The target is the ribonuclease P protein component from unclassified Nitrospirota: MTRRSVVSPRSTRSQHLLRNSAAIRLVFKEGRRVSCPLFTLLYRRNALDHTRVGVVVGKKLGGAVWRNRSKRRFRELARLSLPRLAAGLDLLIVPKRESVTEPGQTLRESWQALLARAKLLALGNTQ

The starting binder is a nanobody, numbered sequentially along its chain: EVQLVESGGGLVQAGGSLRLSCAASGSIFSTNPVGWYRQAPGKQRVVVASITSRGMTFYSNSVKGRFTISRDNAKNTVYLQMNSLKPEDTAVYYCWLWPDLTTLYWGQGTQVTVSS

Every structure and every effect on binding described here is a computational prediction, not a measurement.

We begin with Leu104→Tyr in the binder's CDR3, a substitution predicted to reduce affinity for the target. Tyrosine keeps leucine's backbone hydrogen bond to target Ser5, adds packing against Ser5, Arg84 and Leu123, and bonds to the backbone of Gly124. But the binder's Phe58, Trp98 and Trp106 each lose a contact, which may outweigh the local gain. We keep the starting design.

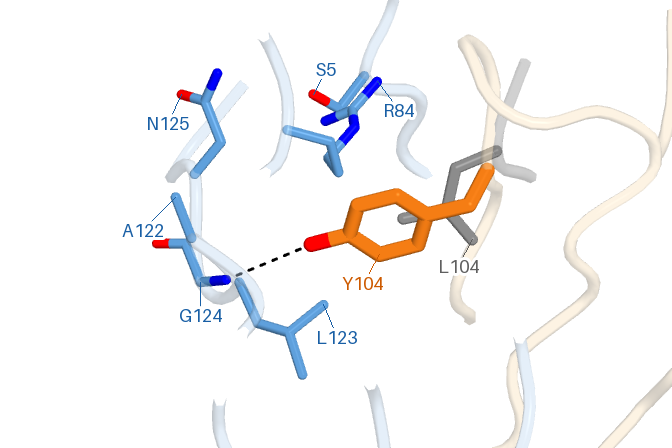
Leu104→Tyr, with the old side chain in gray, the new one in orange, and target residues including Ser5, Arg84, Leu123 and Gly124 in blue. The close-ups each come from a single predicted structure, whose polar contacts are dashed; the text counts only contacts that most of the models share.

Introduced together into CDR2, Ser50→Asn and Thr52→Arg are a predicted setback for binding. Position 50 only grazes target Ala113 either way. Arginine trades threonine's packing on target Glu109 for contacts with Ser110 and Ala113, while the binder's Arg54, Met56 and Phe58 each give up a contact. Perhaps the longer side chain unsettles the loop, though we cannot separate the two swaps.

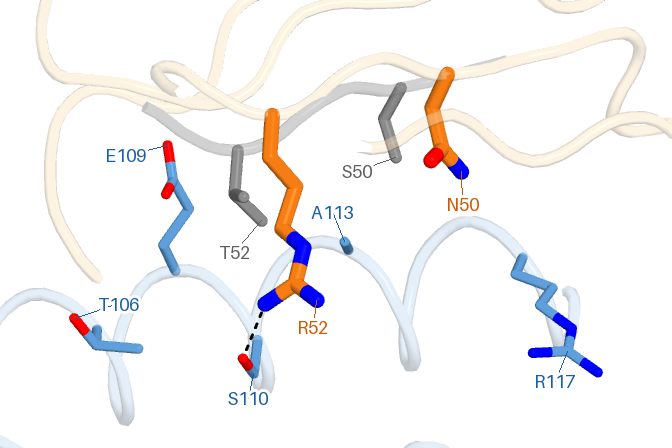
Thr52→Arg and Ser50→Asn, with target Glu109, Ser110 and Ala113.

The next variant combines Ser53→Leu and Phe58→Tyr in CDR2 with Trp98→Gly and Thr103→Leu in CDR3, and by prediction it is likely a large setback. No reliable bound arrangement emerges, so we can only ask what is taken away. Ser53's hydroxyl was bonding to target Glu109, and Trp98's ring lay against target Arg84, Gln112 and Leu121. Either loss could matter, as could the other swaps.

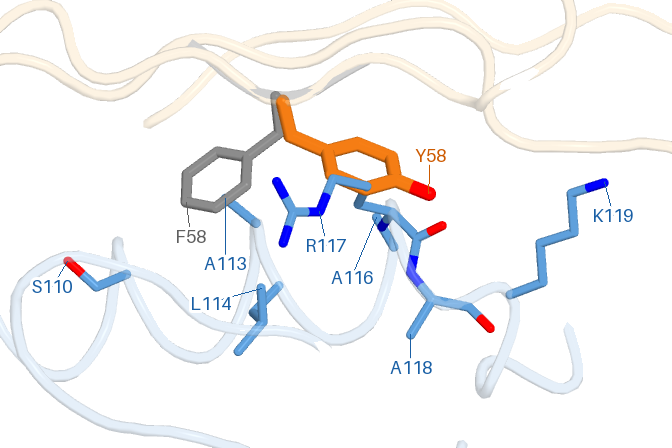
Phe58→Tyr, laid onto the earlier design's pose, with target Ala113, Leu114 and Arg117.

In CDR1, the Pro33→Leu substitution is predicted to enhance affinity. Proline rests against Glu109 and Gln112 on a target helix. Leucine keeps the Gln112 contact, reaches Ala113, and makes a backbone hydrogen bond to Glu109. Unlike proline, leucine has a backbone NH to donate, so the gain plausibly comes from both the backbone and the nonpolar side chain. This becomes the running best, and Leu33 carries forward.

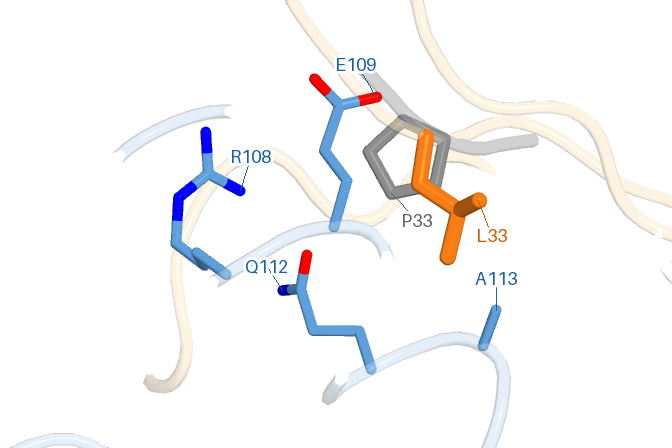
Pro33→Leu, with target Glu109, Gln112 and Ala113.

Introduced into this new binder, Thr31→Ser and Asn32→Lys in CDR1, with Ser53→Tyr and Arg54→Lys in CDR2, are a computed setback for binding. Where Asn32 bonded to target Arg108, lysine now brings two positive charges together. Tyr53 lacks serine's side-chain bonds to target Gln105 and Glu109, and Lys54 does not keep the salt bridge to target Glu102. Several polar contacts go at once, so the cost may be shared.

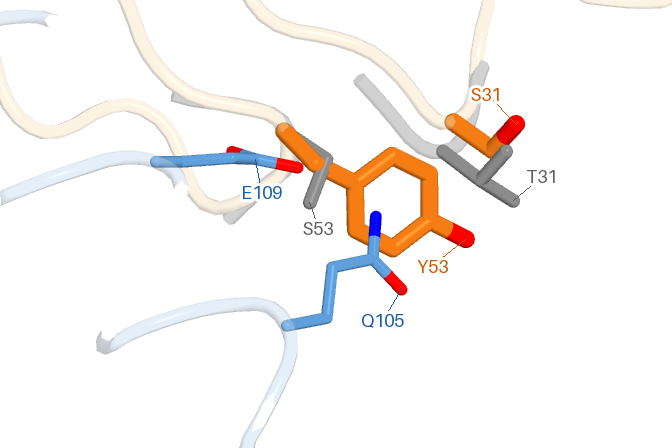
Ser53→Tyr and Thr31→Ser, with target Gln105 and Glu109.

Now take Asn32→Lys, Phe58→Glu, Tyr59→Leu and Tyr105→Gly, spread over all three CDRs. The prediction makes this likely a major setback, and the binder cannot be placed with confidence. We might suspect the lysine near target Arg108, or the charge replacing a ring that covered target Cys36, Ala113 and Leu114. Glycine also removes the side chain that leaned on target Thr2 and Arg4.

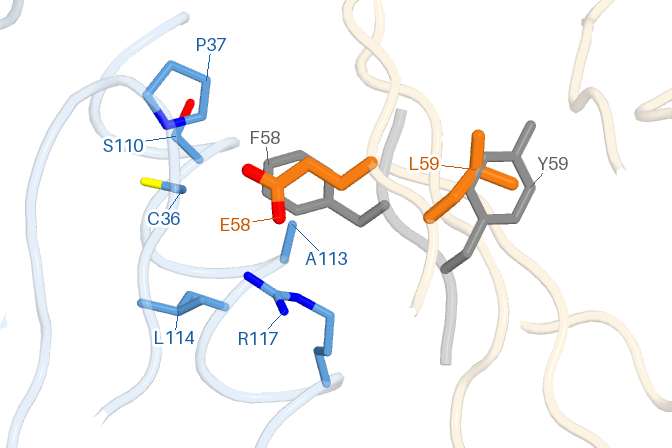
Phe58→Glu and Tyr59→Leu, with target Cys36, Ala113, Leu114 and Arg117.

The substitutions Leu33→Ser, Phe58→Tyr, Leu101→Gly and Thr102→Ile, again spanning the CDRs, sharply reduce predicted affinity. Ser33 bonds to target Glu109 but gives up the packing on Gln112 and Ala113. Tyr58 leaves phenylalanine's nonpolar patch for target Ala116 and Arg117. Gly101 loses leucine's hold on target Leu77, Leu80, Arg108 and Gln112, while Ile102 preserves threonine's backbone bonds. Lost packing is a reasonable explanation, but we cannot pin it on one position.

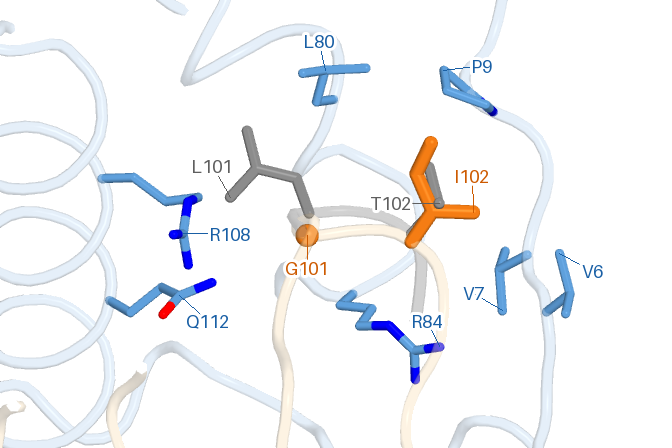
Thr102→Ile and Leu101→Gly, with target Val7, Pro9, Leu80 and Arg84.

Introduced alone into the running best, Leu33→Tyr is a setback for modelled binding. The ring still touches target Gln112 and Ala113, but the backbone bond to Glu109 disappears. Elsewhere, binder Met56 comes off target Pro37, and binder Trp96 comes off target Ala116. Tyrosine may be too bulky to let CDR1 sit as it did against the helix.

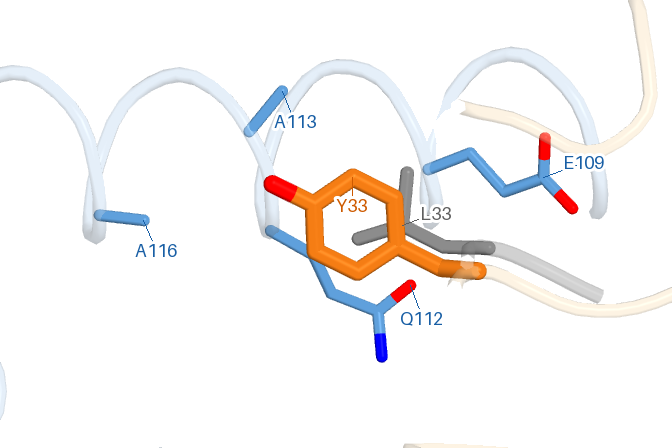
Leu33→Tyr, with target Glu109, Gln112, Ala113 and Ala116.

Pairing Ser50→Thr in CDR2 with Leu104→Phe in CDR3 is likely an improvement, according to the prediction. Position 50 stays at the fringe of the interface. Phe104 gives up the backbone bond to target Ser5 and settles against Arg84, Leu121 and Leu123, and binder Trp96 now reaches Leu121 too. A few contacts are lost elsewhere, but a nonpolar ring suits those leucines and may explain the gain, although it is not tested alone. Both swaps join the running best.

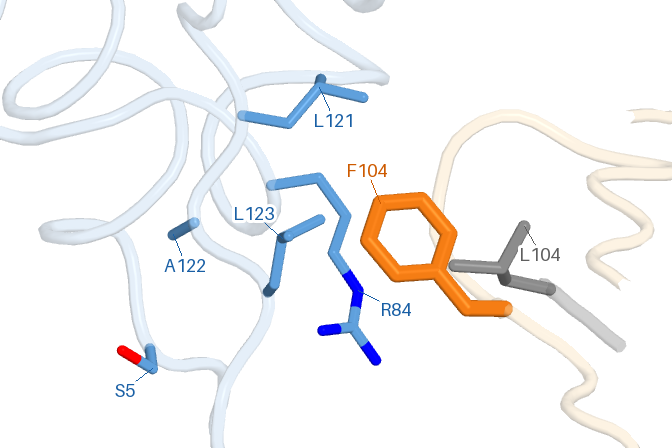
Leu104→Phe, with target Ser5, Arg84, Leu121 and Leu123.

The Thr31→Val, Thr52→Ile, Ser53→Leu and Phe104→Ile substitutions are predicted to reduce affinity greatly. The binder shifts on the target. Leu53 cannot reproduce serine's side-chain bonds to target Gln105 and Glu109, Val31 loses the backbone bond to Gln105, and binder Asn32 lets go of target Arg108. Of phenylalanine's partners, Ile104 retains only Arg84. It looks as though a polar patch and a nonpolar one suffer together.

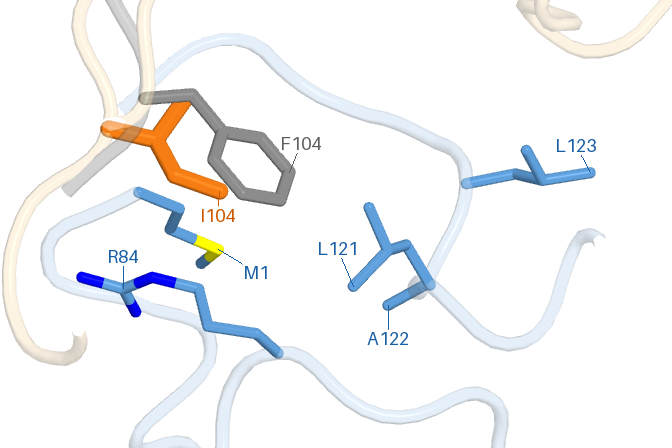
Phe104→Ile, with target Arg84, Leu121 and Leu123.

Introduced as a group, Asn32→Tyr, Phe58→Tyr, Leu101→Arg and Thr102→Tyr are a large setback for predicted binding. Again the binder moves. Tyr32 loses the hydrogen bond to target Arg108, and Arg101 keeps only Leu80 among leucine's target partners. The tyrosines at 58 and 102 each gain a bond to the target's backbone, but the binder's Tyr37 and Trp96 lose their packing. The new bonds apparently do not compensate.

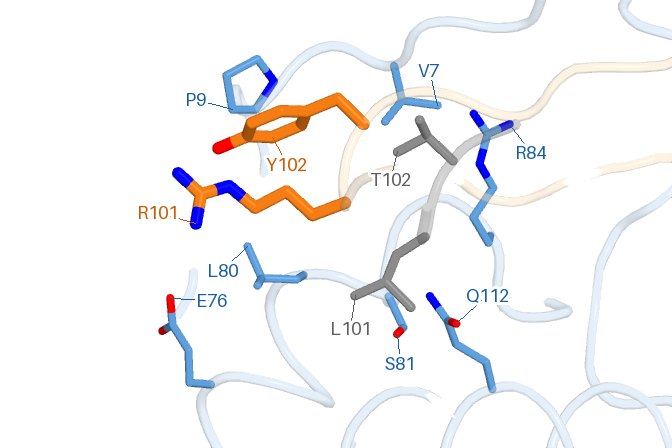
Leu101→Arg and Thr102→Tyr, with target Val7, Pro9, Leu80 and Arg84.

What about Asn32→Asp, Ser53→Val, Phe58→Met and Leu101→Val? In the computation, this variant is likely a severe setback. There is no trustworthy complex in which to inspect new contacts. Aspartate might seem a good partner for target Arg108, but it arrives along with the loss of the Ser53 hydroxyl and changes to two packing side chains, so we learn little about it individually.

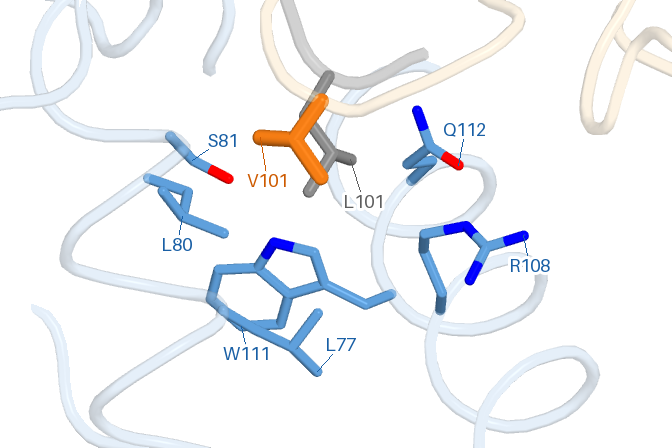
Leu101→Val, with target Leu77, Leu80, Arg108 and Gln112.

The substitutions Thr31→Ser in CDR1, Phe58→Leu in CDR2, and Pro99→Gly and Leu101→Gly in CDR3 enhance predicted affinity. In the running best, Phe58 packs only against target Arg117, whereas leucine also reaches Ala113 and Leu114. Nearby, binder Met56 gains target Cys36 and Pro37, and the backbone of binder Tyr59 bonds to Arg117. Position 31 moves its backbone bond from target Gln105 to Arg108.

Notice that neither glycine holds a steady contact, and the binder's Trp98 and Asp100 lose their backbone bonds to target Gln112. A better-seated CDR2 may outweigh those losses, but the result belongs to the whole set. All four swaps carry forward into the running best.

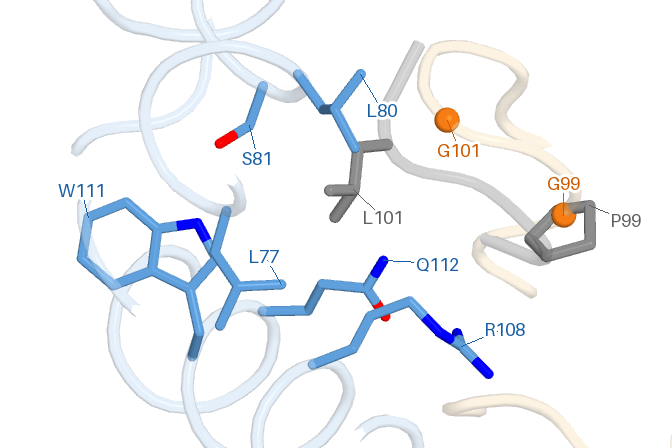
Leu101→Gly and Pro99→Gly, with target Leu77, Leu80, Arg108 and Gln112.

Introduced into this binder, Phe104→Lys is a large predicted setback for binding. The ring lay against target Arg84, Leu121 and Leu123, while lysine merely brushes Leu121 and Gln127. The binder's Tyr37, Val47 and Trp96 lose packing as well. Since this is a single swap, we can assign the effect, and the probable reason is that a positive charge fits poorly beside two leucines and an arginine.

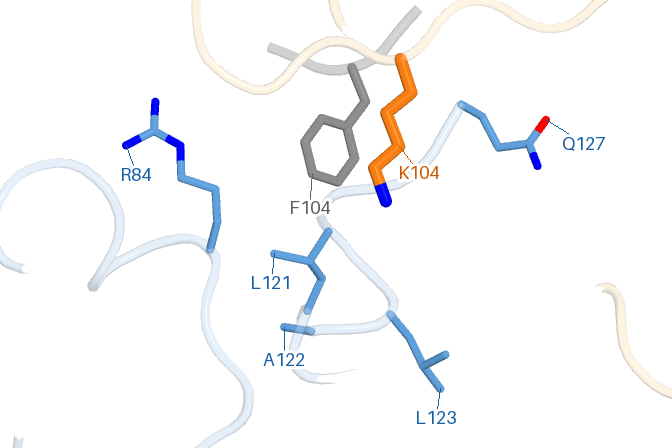
Phe104→Lys, with target Arg84, Leu121, Leu123 and Gln127.

Leu33→Ile together with Phe104→Tyr is likely a setback, going by the prediction. Isoleucine makes the same contacts as leucine. Tyrosine keeps target Arg84 and Leu123 but loses Leu121, while binder Trp98 regains Arg84. These small changes do not clearly explain the result, though tyrosine at 104 also fared poorly on its own earlier.

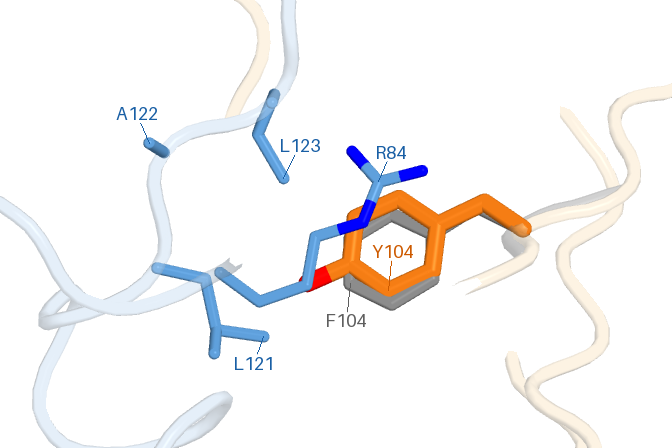
Phe104→Tyr, with target Arg84, Leu121 and Leu123.

The Ser31→Val and Ser53→Gly substitutions are expected to reduce affinity steeply, and they leave the binder's position uncertain. Ser31 was bonding to target Arg108 through its backbone, which valine could in principle still do. Ser53 was using its side chain to hold target Gln105 and Glu109, which glycine cannot. That points toward position 53, without clearing the valine.

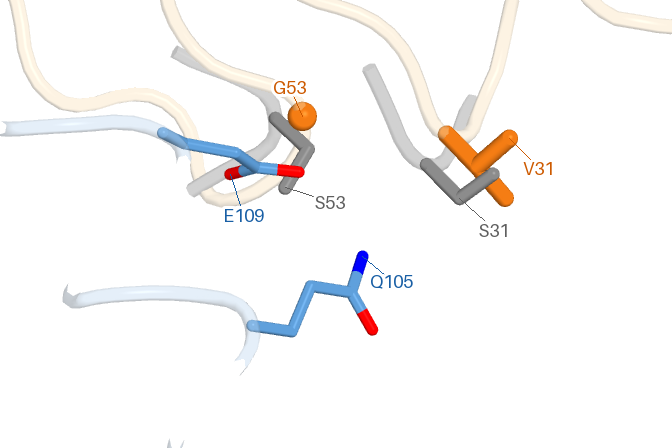
Ser31→Val and Ser53→Gly, with target Gln105 and Glu109.

Introduced by itself, Ser53→Met is a major setback for computed binding. No convincing complex forms, and here a single CDR2 position is responsible. Methionine is longer than serine and has no hydroxyl to offer target Gln105 and Glu109. Taken with the leucine, tyrosine, valine and glycine variants, this suggests that the site needs a small side chain that can hydrogen-bond.

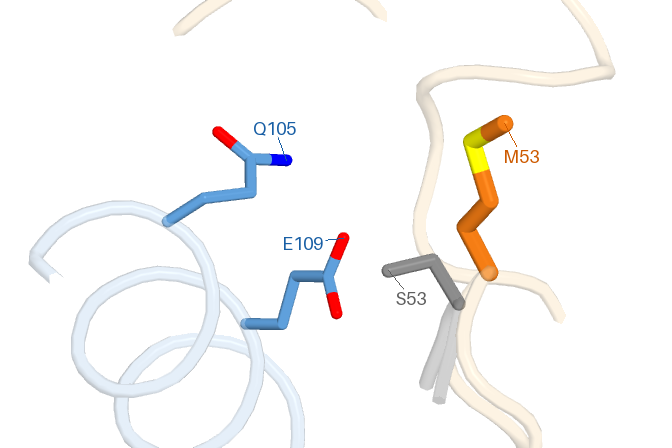
Ser53→Met, with target Gln105 and Glu109.

Combining Leu58→Tyr in CDR2 with Trp98→Phe in CDR3 is, as modelled, likely a large setback. Phe98 keeps tryptophan's contacts with target Gln112 and Leu121, and its CDR3 neighbors even gain some. Tyr58, however, loses target Ala113 and Leu114, and the binder's Met56, Tyr59 and Asn61 each lose a contact too. The losses cluster around position 58, although the smaller ring at 98 may also contribute.

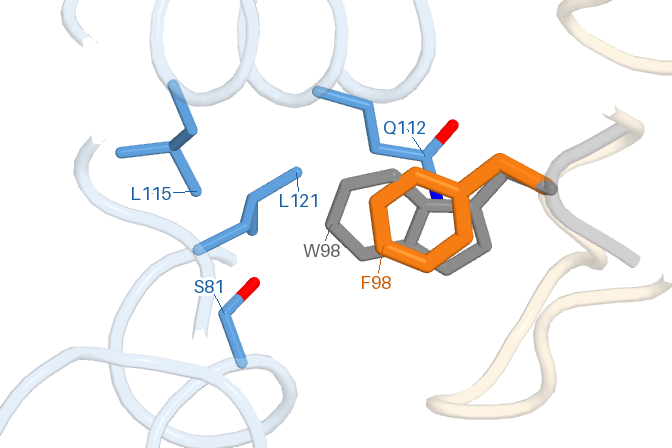
Trp98→Phe, with target Ser81, Gln112, Leu115 and Leu121.

So the best design overall carries Thr31→Ser, Pro33→Leu, Ser50→Thr, Phe58→Leu, Pro99→Gly, Leu101→Gly and Leu104→Phe. It is predicted to bind far better than the starting nanobody, and its interface is modelled with confidence.

Here is its sequence: EVQLVESGGGLVQAGGSLRLSCAASGSIFSSNLVGWYRQAPGKQRVVVATITSRGMTLYSNSVKGRFTISRDNAKNTVYLQMNSLKPEDTAVYYCWLWGDGTTFYWGQGTQVTVSS

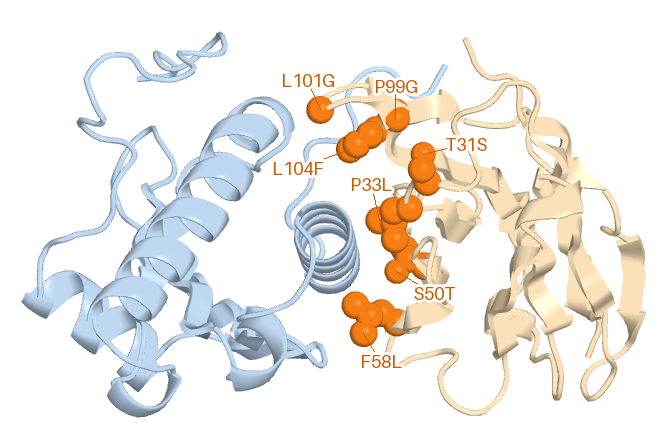
The whole final complex, with the target in pale blue, the binder in pale orange, and side chains that differ from the start as orange spheres.

What, then, does this target want from a binder? Along the polar stretch of its helix, at Gln105, Arg108 and Glu109, the predictions favor compact hydrogen-bonding partners. Binder Ser53 is the clearest case. Asn32 also looks worth keeping for its bond to Arg108, though it only ever changes alongside other residues.

Farther along that helix, the predictions favor medium-sized nonpolar side chains. Binder Leu33, against target Gln112 and Ala113, beats both proline and tyrosine. Binder Leu58 covers target Ala113, Leu114 and Arg117, with its support coming from a group of swaps. At target Arg84, Leu121 and Leu123, the preference is for a nonpolar ring, binder Phe104, with Tyr37, Trp96, Trp98 and Trp106 also gathered around the two leucines.

The predictions argue against removing the hydroxyl at binder position 53, putting tyrosine at 33, or putting lysine or tyrosine at 104. Less directly, they discourage a positive charge at 32 and tyrosine at 58. And they do not reward contacts for their own sake: the best design gives up all the packing of Leu101, while keeping small polar groups at one end of the target helix and well-fitted nonpolar ones at the other.